# Designing an antibody Fv against a NIPSNAP domain

A methionine on one of the target's helices offered a flexible, nonpolar landmark in a site that also took in strand residues and charged loops. The target was a NIPSNAP domain-containing protein from Gammaproteobacteria, and the binder an antibody Fv. All structures and binding effects described here were computed, and none was measured experimentally.

Target sequence: MKQLRIYTLKDKNTAETYFHHHWPKHLISLPKFGIFINNVYLGTDDQASQVIAIVTLPDGCDPHALNQEYMRSEEFKADMEGFDISGIIRVEEISLETTLF

Starting Fv: VH: EVQLQESGPSLVKPSQTLSLTCSVTGDFVTYILWSWIRKFPGNKLEYMGYIFAEVITGYHPSLKSRISITRDTSKNQYYLQLNSVTTEDTATYYCASGLLDVWGAGTTVTVSS VL: DIVLTQSPATLSVTPGDSVSLSCRASQSVGTYLHWYQQKSHESPRLLIKYVSELQSGIPSRFSGSGSGTDFTLSINSVETEDFGMYFCQQDNKQPYTFGGGTKLEIK

HC and LC mark the binder's heavy and light chains, each numbered sequentially; residues without a prefix belong to the target. Each set of replacements was made on the best design so far, called the working design, and compared with it.

## Design 1: HC V29N and HC A53S

HC Val29, in CDR-H1, only grazed Val91, while HC Ala53, in CDR-H2, rested against Met71. Against the starting Fv, the predicted advantage went to the variant, which became the working design.

Both new residues kept the old contacts. Elsewhere, HC Ile32 gained a backbone-to-backbone hydrogen bond with Ile89, and HC Leu99 reached Lys10. The pair may have helped the loops settle against the target, although neither replacement could be credited alone.

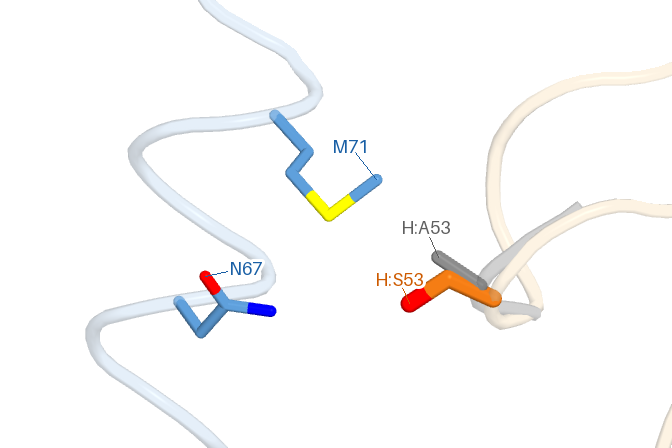
HC A53S near Asn67 and Met71, with the old side chain in gray, the new one in orange and target residues in blue. Dashes in these pictures mark polar contacts in a single prediction; a bond that most other predictions lack is treated as absent in the text.

## Design 2: HC F52I

HC Phe52, in CDR-H2, lay against Met71, Ile85 and Ile88. In silico, the variant's affinity declined sharply, and the replacement was discarded.

No reliable bound arrangement emerged. Isoleucine is also hydrophobic, but its shorter, branched side chain probably could not span this nonpolar patch as a flat ring did.

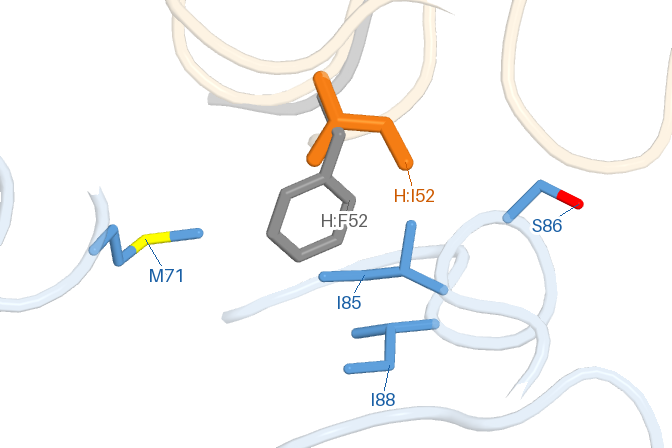
HC F52I beside Met71, Ile85, Ser86 and Ile88.

## Design 3: LC D91N and LC Q94I

In CDR-L3, LC Asp91 made a backbone hydrogen bond to Lys10, and LC Gln94 hydrogen-bonded to Ser86. The predicted result was a setback, so the working design stood.

The variant could not be placed with confidence. Isoleucine cannot supply a side-chain hydrogen bond, and asparagine removed a negative charge near a lysine; either might have mattered.

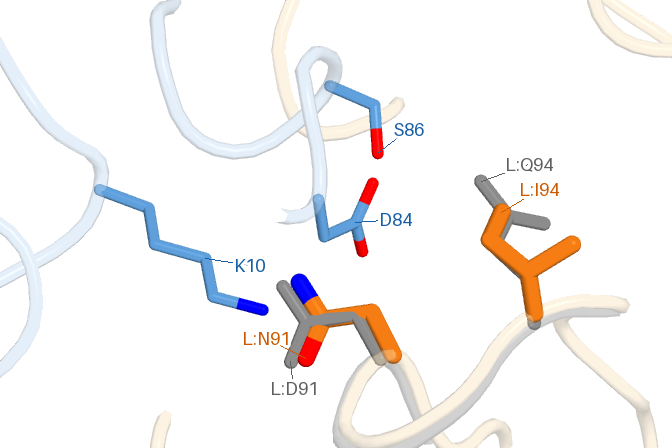
LC Q94I and LC D91N with Lys10, Asp84 and Ser86.

## Design 4: HC G98W

HC Gly98, in CDR-H3, had no lasting contact with the target. Judged against the working design, the variant's modeled hold was far looser, and glycine stayed.

Its position on the target was uncertain. The largest side chain may have found no room where there had been none at all, or the loop may have needed glycine's backbone freedom.

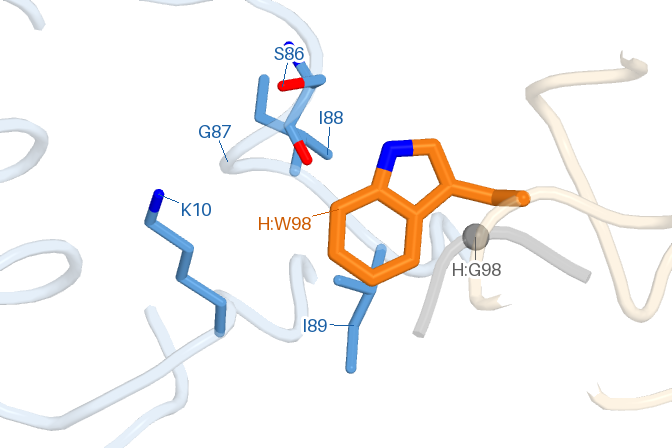
HC G98W near Lys10, Ser86, Gly87, Ile88 and Ile89.

## Design 5: HC V55T, LC Y50R and LC D91Y

HC Val55, in CDR-H2, touched Gln68, Met71 and Arg72. LC Tyr50, in CDR-L2, hydrogen-bonded to the backbone of Lys10, and LC Asp91 also bonded to that residue. When modeled, the combination appeared to impair binding severely, and it was dropped.

No dependable complex was obtained. Adding arginine and removing aspartate made the surroundings of Lys10 more positive, while threonine put a hydroxyl into a largely nonpolar contact. These possible costs could not be separated.

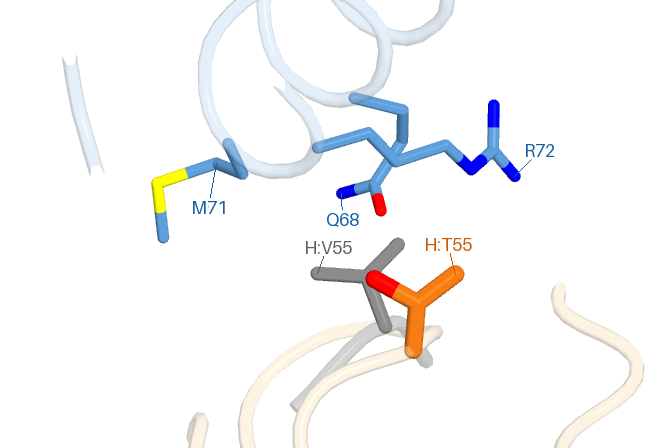
HC V55T beside Gln68, Met71 and Arg72.

## Design 6: HC S53I and LC Y96F

HC Ser53 sat against Met71, and LC Tyr96, in CDR-L3, hydrogen-bonded to Ser86. Predicted binding was greatly impaired, and neither replacement was kept.

The model gave no trustworthy placement. Phenylalanine lacks the hydroxyl that bonded to Ser86, and isoleucine may have crowded a space that had accommodated alanine and serine.

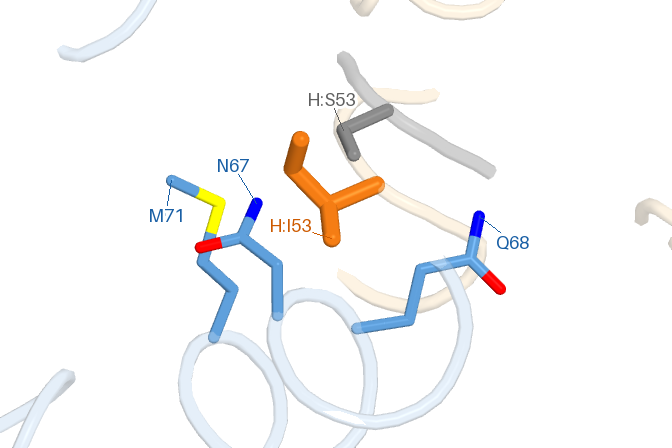
HC S53I near Asn67, Gln68 and Met71.

## Design 7: HC T30S and HC L33Y

In CDR-H1, HC Thr30 leaned on Arg90 and HC Leu33 on Ser86. The computed comparison favored the working design by a wide margin.

The discarded variant had no well-defined binding position. A tyrosine ring may have been too bulky beside Ser86, but the loss of threonine's methyl group was not tested separately.

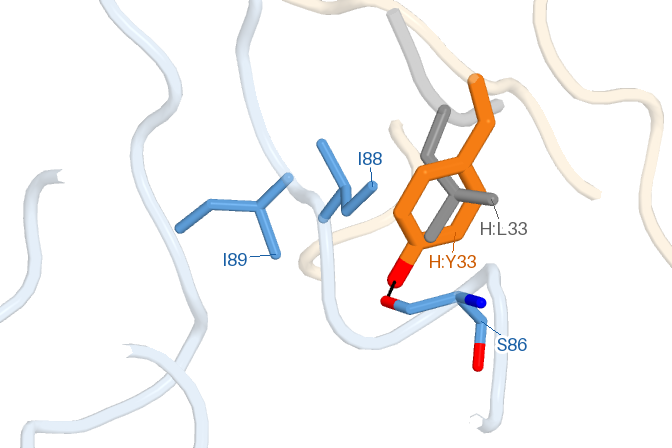
HC L33Y with Ser86, Ile88 and Ile89.

## Design 8: HC T30P, HC I32V and HC L99Q

HC Thr30 touched Arg90. HC Ile32 lay along Ile88 through Val91 and shared a backbone hydrogen bond with Ile89, while HC Leu99, in CDR-H3, touched Lys10 and Ile89. In silico, affinity improved greatly, and all three replacements entered the working design.

HC Pro30 now met His64, HC Val32 touched only Arg90, and HC Gln99 retained Ile89. HC Phe52 lost Ile85, but CDR-H1 gained polar links: HC Asp27 formed a salt bridge with Arg90, HC Asn29 hydrogen-bonded to the Val91 backbone, and HC Tyr31 to His64. The gain plausibly came from a reseated loop, with no single replacement shown to be responsible.

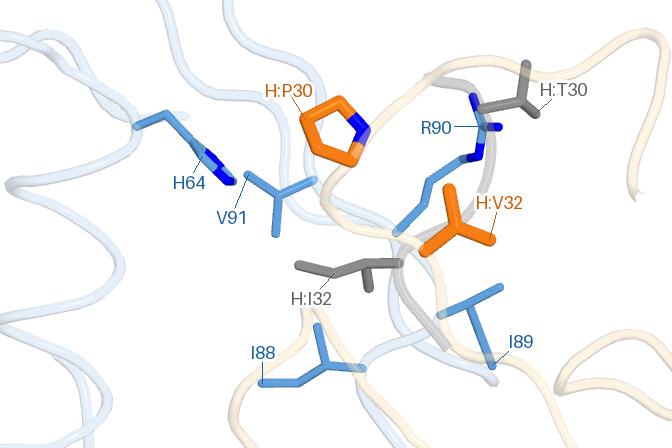
HC I32V and HC T30P with His64 and the stretch from Ile88 to Val91.

## Design 9: HC Y31S

HC Tyr31, in CDR-H1, hydrogen-bonded to His64 and Asn67, touched Met71, Val91 and Glu93, and paired its backbone with that of Val91. The prediction was a major setback, and tyrosine was retained.

Serine merely brushed Ile89 and Arg90. The HC Asp27 salt bridge disappeared, as did the bonds from HC Asn29 to Val91 and from HC Leu33 to Ile89. HC Val32 picked up Ile88, Val91 and a backbone bond to Ile89, suggesting that the loop had slipped. Tyrosine apparently anchored it by bridging helix and strand, a reach that serine lacks.

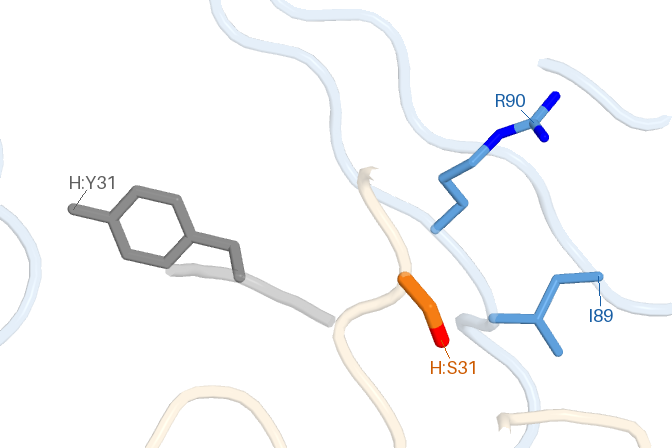
HC Y31S near Ile89 and Arg90, with the old binder laid onto the new pose.

## Design 10: HC V55Q and HC Q99D

HC Val55 rested on Gln68, Met71 and Arg72, and HC Gln99 on Ile89. The variant's predicted grip was much looser than that of the working design, which remained in place.

No convincing complex formed in the model. Aspartate may have been costly beside nonpolar Ile89. Both variants with a polar residue at HC position 55 had fared badly, though each carried other changes.

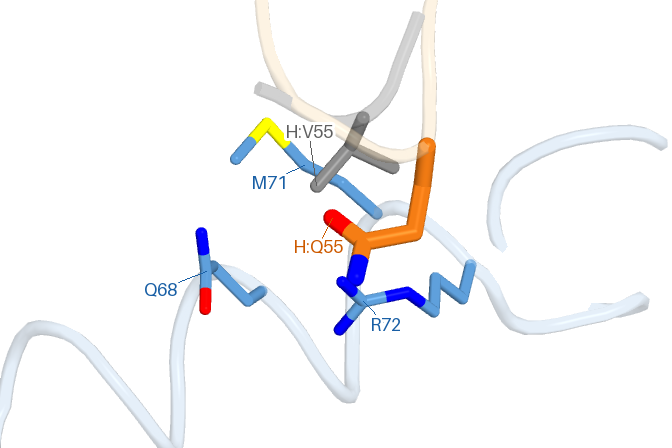
HC V55Q near Gln68, Met71 and Arg72, with the variant laid onto the earlier design's pose.

## Design 11: HC F52V

HC Phe52 now contacted Met71 and Ile88. Modeling indicated that valine impaired binding heavily, so it was not adopted.

As with isoleucine, the binding position was unresolved. This strengthened the inference that the patch needed the reach and shape of a ring as well as hydrophobicity.

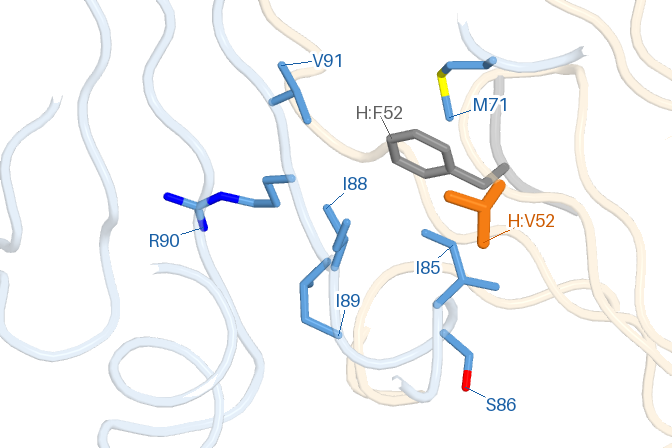
HC F52V with Met71, Ile85, Ile88 and neighboring target residues.

## Design 12: HC F28G

HC Phe28, in CDR-H1, made no persistent contact with the target. Binding was predicted to improve, and the variant became the working design.

Glycine made no steady contact either, so the contacts did not explain the gain. It may have eased the backbone between HC Asp27 and HC Asn29.

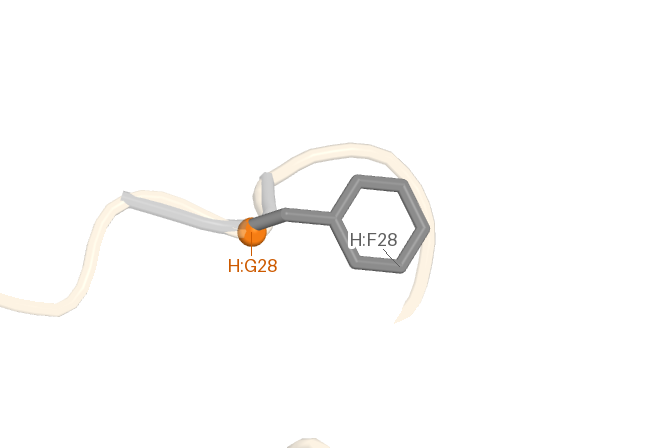
HC F28G, with no target residue close enough to be drawn.

## Design 13: HC W34R and LC Y32Q

HC Trp34, in CDR-H1, did not steadily touch the target. LC Tyr32, in CDR-L1, lay against Lys10 and Asp11 and hydrogen-bonded to the latter. The predicted advantage went to the variant, and both replacements were carried forward.

HC Arg34 also stayed out of steady contact. LC Gln32 gave up Lys10 but kept the contact and hydrogen bond with Asp11, for which an amide is well suited. The contacts revealed neither the source of the gain nor which replacement supplied it.

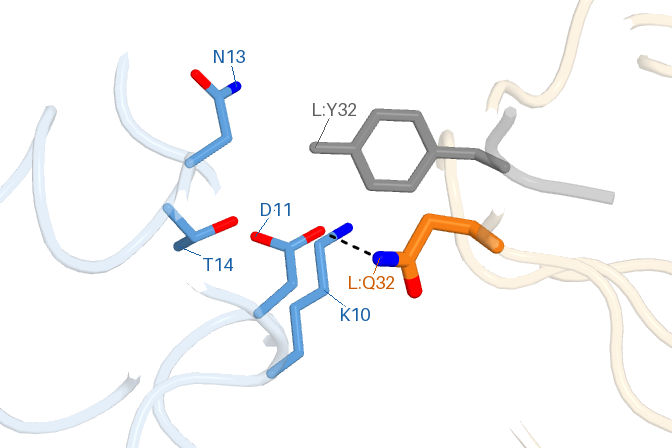
LC Y32Q with Lys10, Asp11, Asn13 and Thr14.

## Design 14: HC F52Y

HC Phe52 still lay between Met71 and Ile88. Computed affinity declined relative to the working design, and phenylalanine stayed.

Tyrosine kept Ile88 but lost Met71. The penalty was smaller than for isoleucine or valine, suggesting that the ring preserved part of the fit while its hydroxyl suited the nonpolar surroundings poorly.

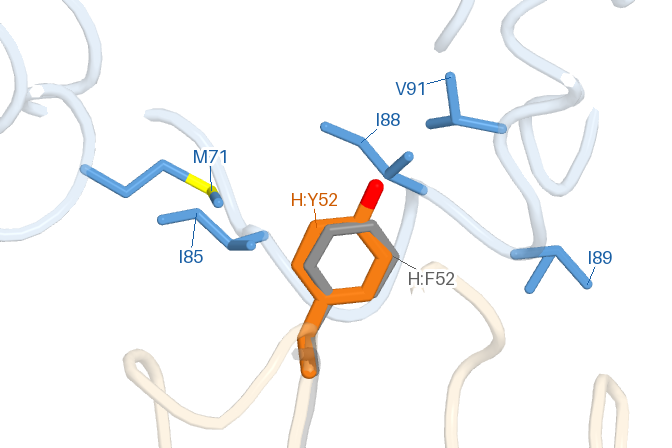
HC F52Y among Met71, Ile85, Ile88, Ile89 and Val91.

## Design 15: HC P30W

HC Pro30 rested against His64. The replacement was a predicted setback and was set aside.

Tryptophan also touched His64, and HC Ser53 gained a hydrogen bond to Gln68, while LC Gln32 lost its packing against Asp11. These shifts gave no clear explanation, although proline's restraint of the loop may have been worth more than a larger ring.

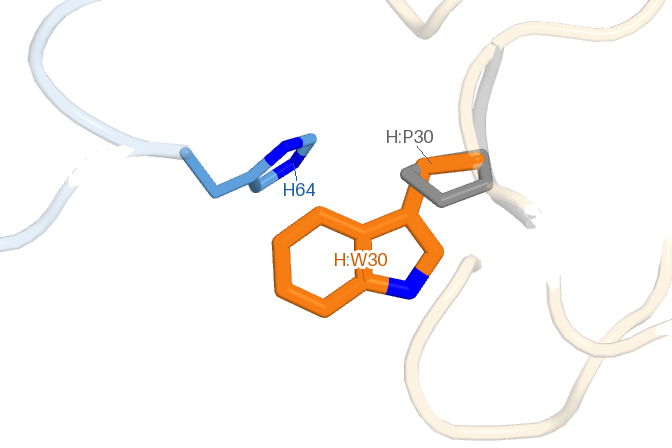
HC P30W beside His64.

## Design 16: HC V32L

HC Val32 contacted Arg90 on the target's strand. Compared with the working design, the variant's modeled hold was far looser, so valine was kept.

Leucine still touched Arg90, and HC Phe52 regained Ile85, but HC Tyr31 no longer packed against His64. Valine and the original isoleucine both branch at the beta carbon, which favors an extended backbone. Leucine does not, and may have unsettled the neighboring tyrosine.

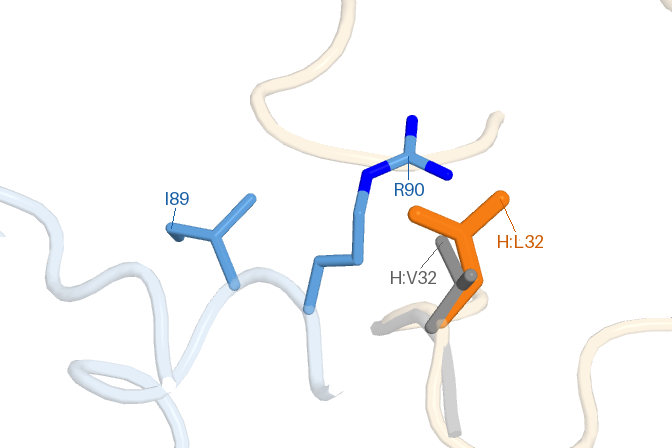
HC V32L near Ile89 and Arg90.

## Design 17: HC E54R, HC I56P and LC Y96H

In CDR-H2, HC Glu54 hydrogen-bonded to His64 and Gln68, and HC Ile56 touched Met71, Phe76 and Ile85. LC Tyr96 hydrogen-bonded to Ser86, including its backbone. In the model, the combination appeared to damage binding severely, and it was rejected.

The Fv could not be positioned reliably. Charge reversal, a proline in place of a hydrophobic contact, and a shorter reach toward Ser86 were all plausible causes.

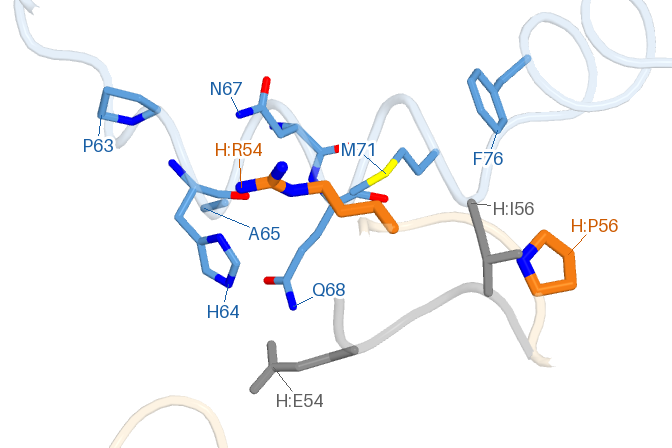
HC E54R and HC I56P near His64, Gln68, Met71 and Phe76, with the variant laid onto the earlier design's pose.

## Design 18: HC Y50L

HC Tyr50, in CDR-H2, lay against Ile85 and Ser86. Predicted binding was impaired, and the working design was unchanged.

Leucine kept both contacts, and LC Gln94 and LC Tyr96 gained hydrogen bonds to Asp84. However, LC Gln94 lost its bond to Ser86, and packing was lost between HC Gln99 and Ile89 and between LC Gln32 and Asp11. The smaller side chain may have let the Fv shift into a poorer fit.

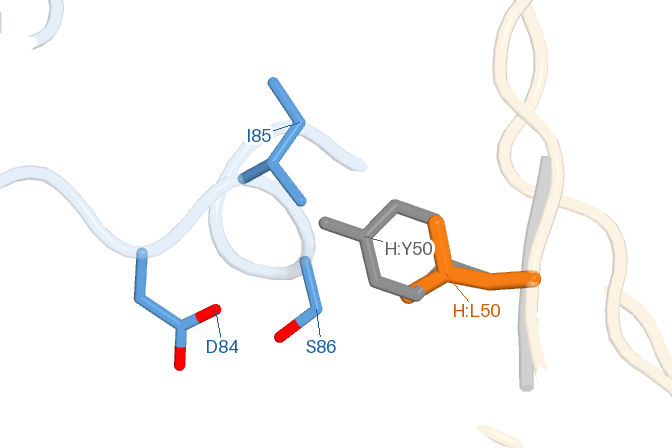
HC Y50L with Asp84, Ile85 and Ser86.

## The final design

Design 13 was the best overall, with a confidently modeled interface and predicted binding far better than at the start. It carried HC F28G, V29N, T30P, I32V, W34R, A53S and L99Q, together with LC Y32Q.

Final Fv: VH: EVQLQESGPSLVKPSQTLSLTCSVTGDGNPYVLRSWIRKFPGNKLEYMGYIFSEVITGYHPSLKSRISITRDTSKNQYYLQLNSVTTEDTATYYCASGQLDVWGAGTTVTVSS VL: DIVLTQSPATLSVTPGDSVSLSCRASQSVGTQLHWYQQKSHESPRLLIKYVSELQSGIPSRFSGSGSGTDFTLSINSVETEDFGMYFCQQDNKQPYTFGGGTKLEIK

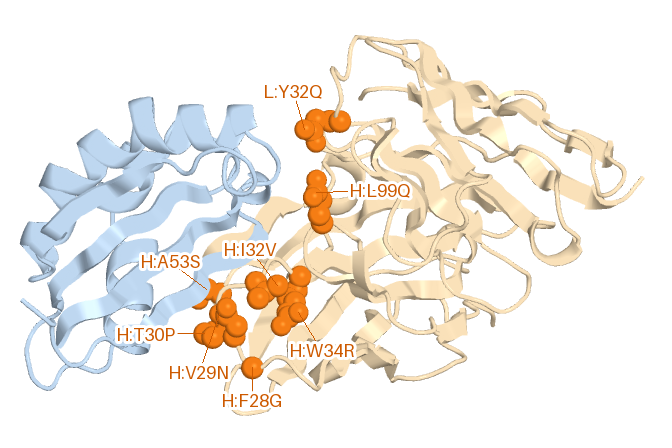
The final complex, with the target in pale blue, the binder in pale orange and side chains that differ from the start as orange spheres.

## What the target wants from a binder

The predictions favored a CDR-H1 that ran along Ile89 to Val91, making backbone hydrogen bonds and offering HC Asp27 to Arg90. HC Tyr31 was its apparent anchor, reaching His64 and Asn67. Around it, single replacements favored glycine over phenylalanine at HC 28, proline over tryptophan at HC 30, and valine over leucine at HC 32.

The patch around Met71, Ile85 and Ile88 favored aromatic rings: phenylalanine at HC 52 and tyrosine at HC 50. Combined replacements gave more tentative support to a small residue at HC 53, glutamate at HC 54, and hydrophobic residues at HC 55 and 56. They also suggested keeping hydrogen-bond partners for Ser86 at LC 94 and 96, and for Lys10 at LC 50 and 91, while glutamine at LC 32 sufficed for Asp11.

The clearest changes to avoid, according to the predictions, were shrinking HC Tyr31, exchanging HC Phe52 for a branched aliphatic residue, putting leucine at HC 32, and adding bulk at HC Gly98.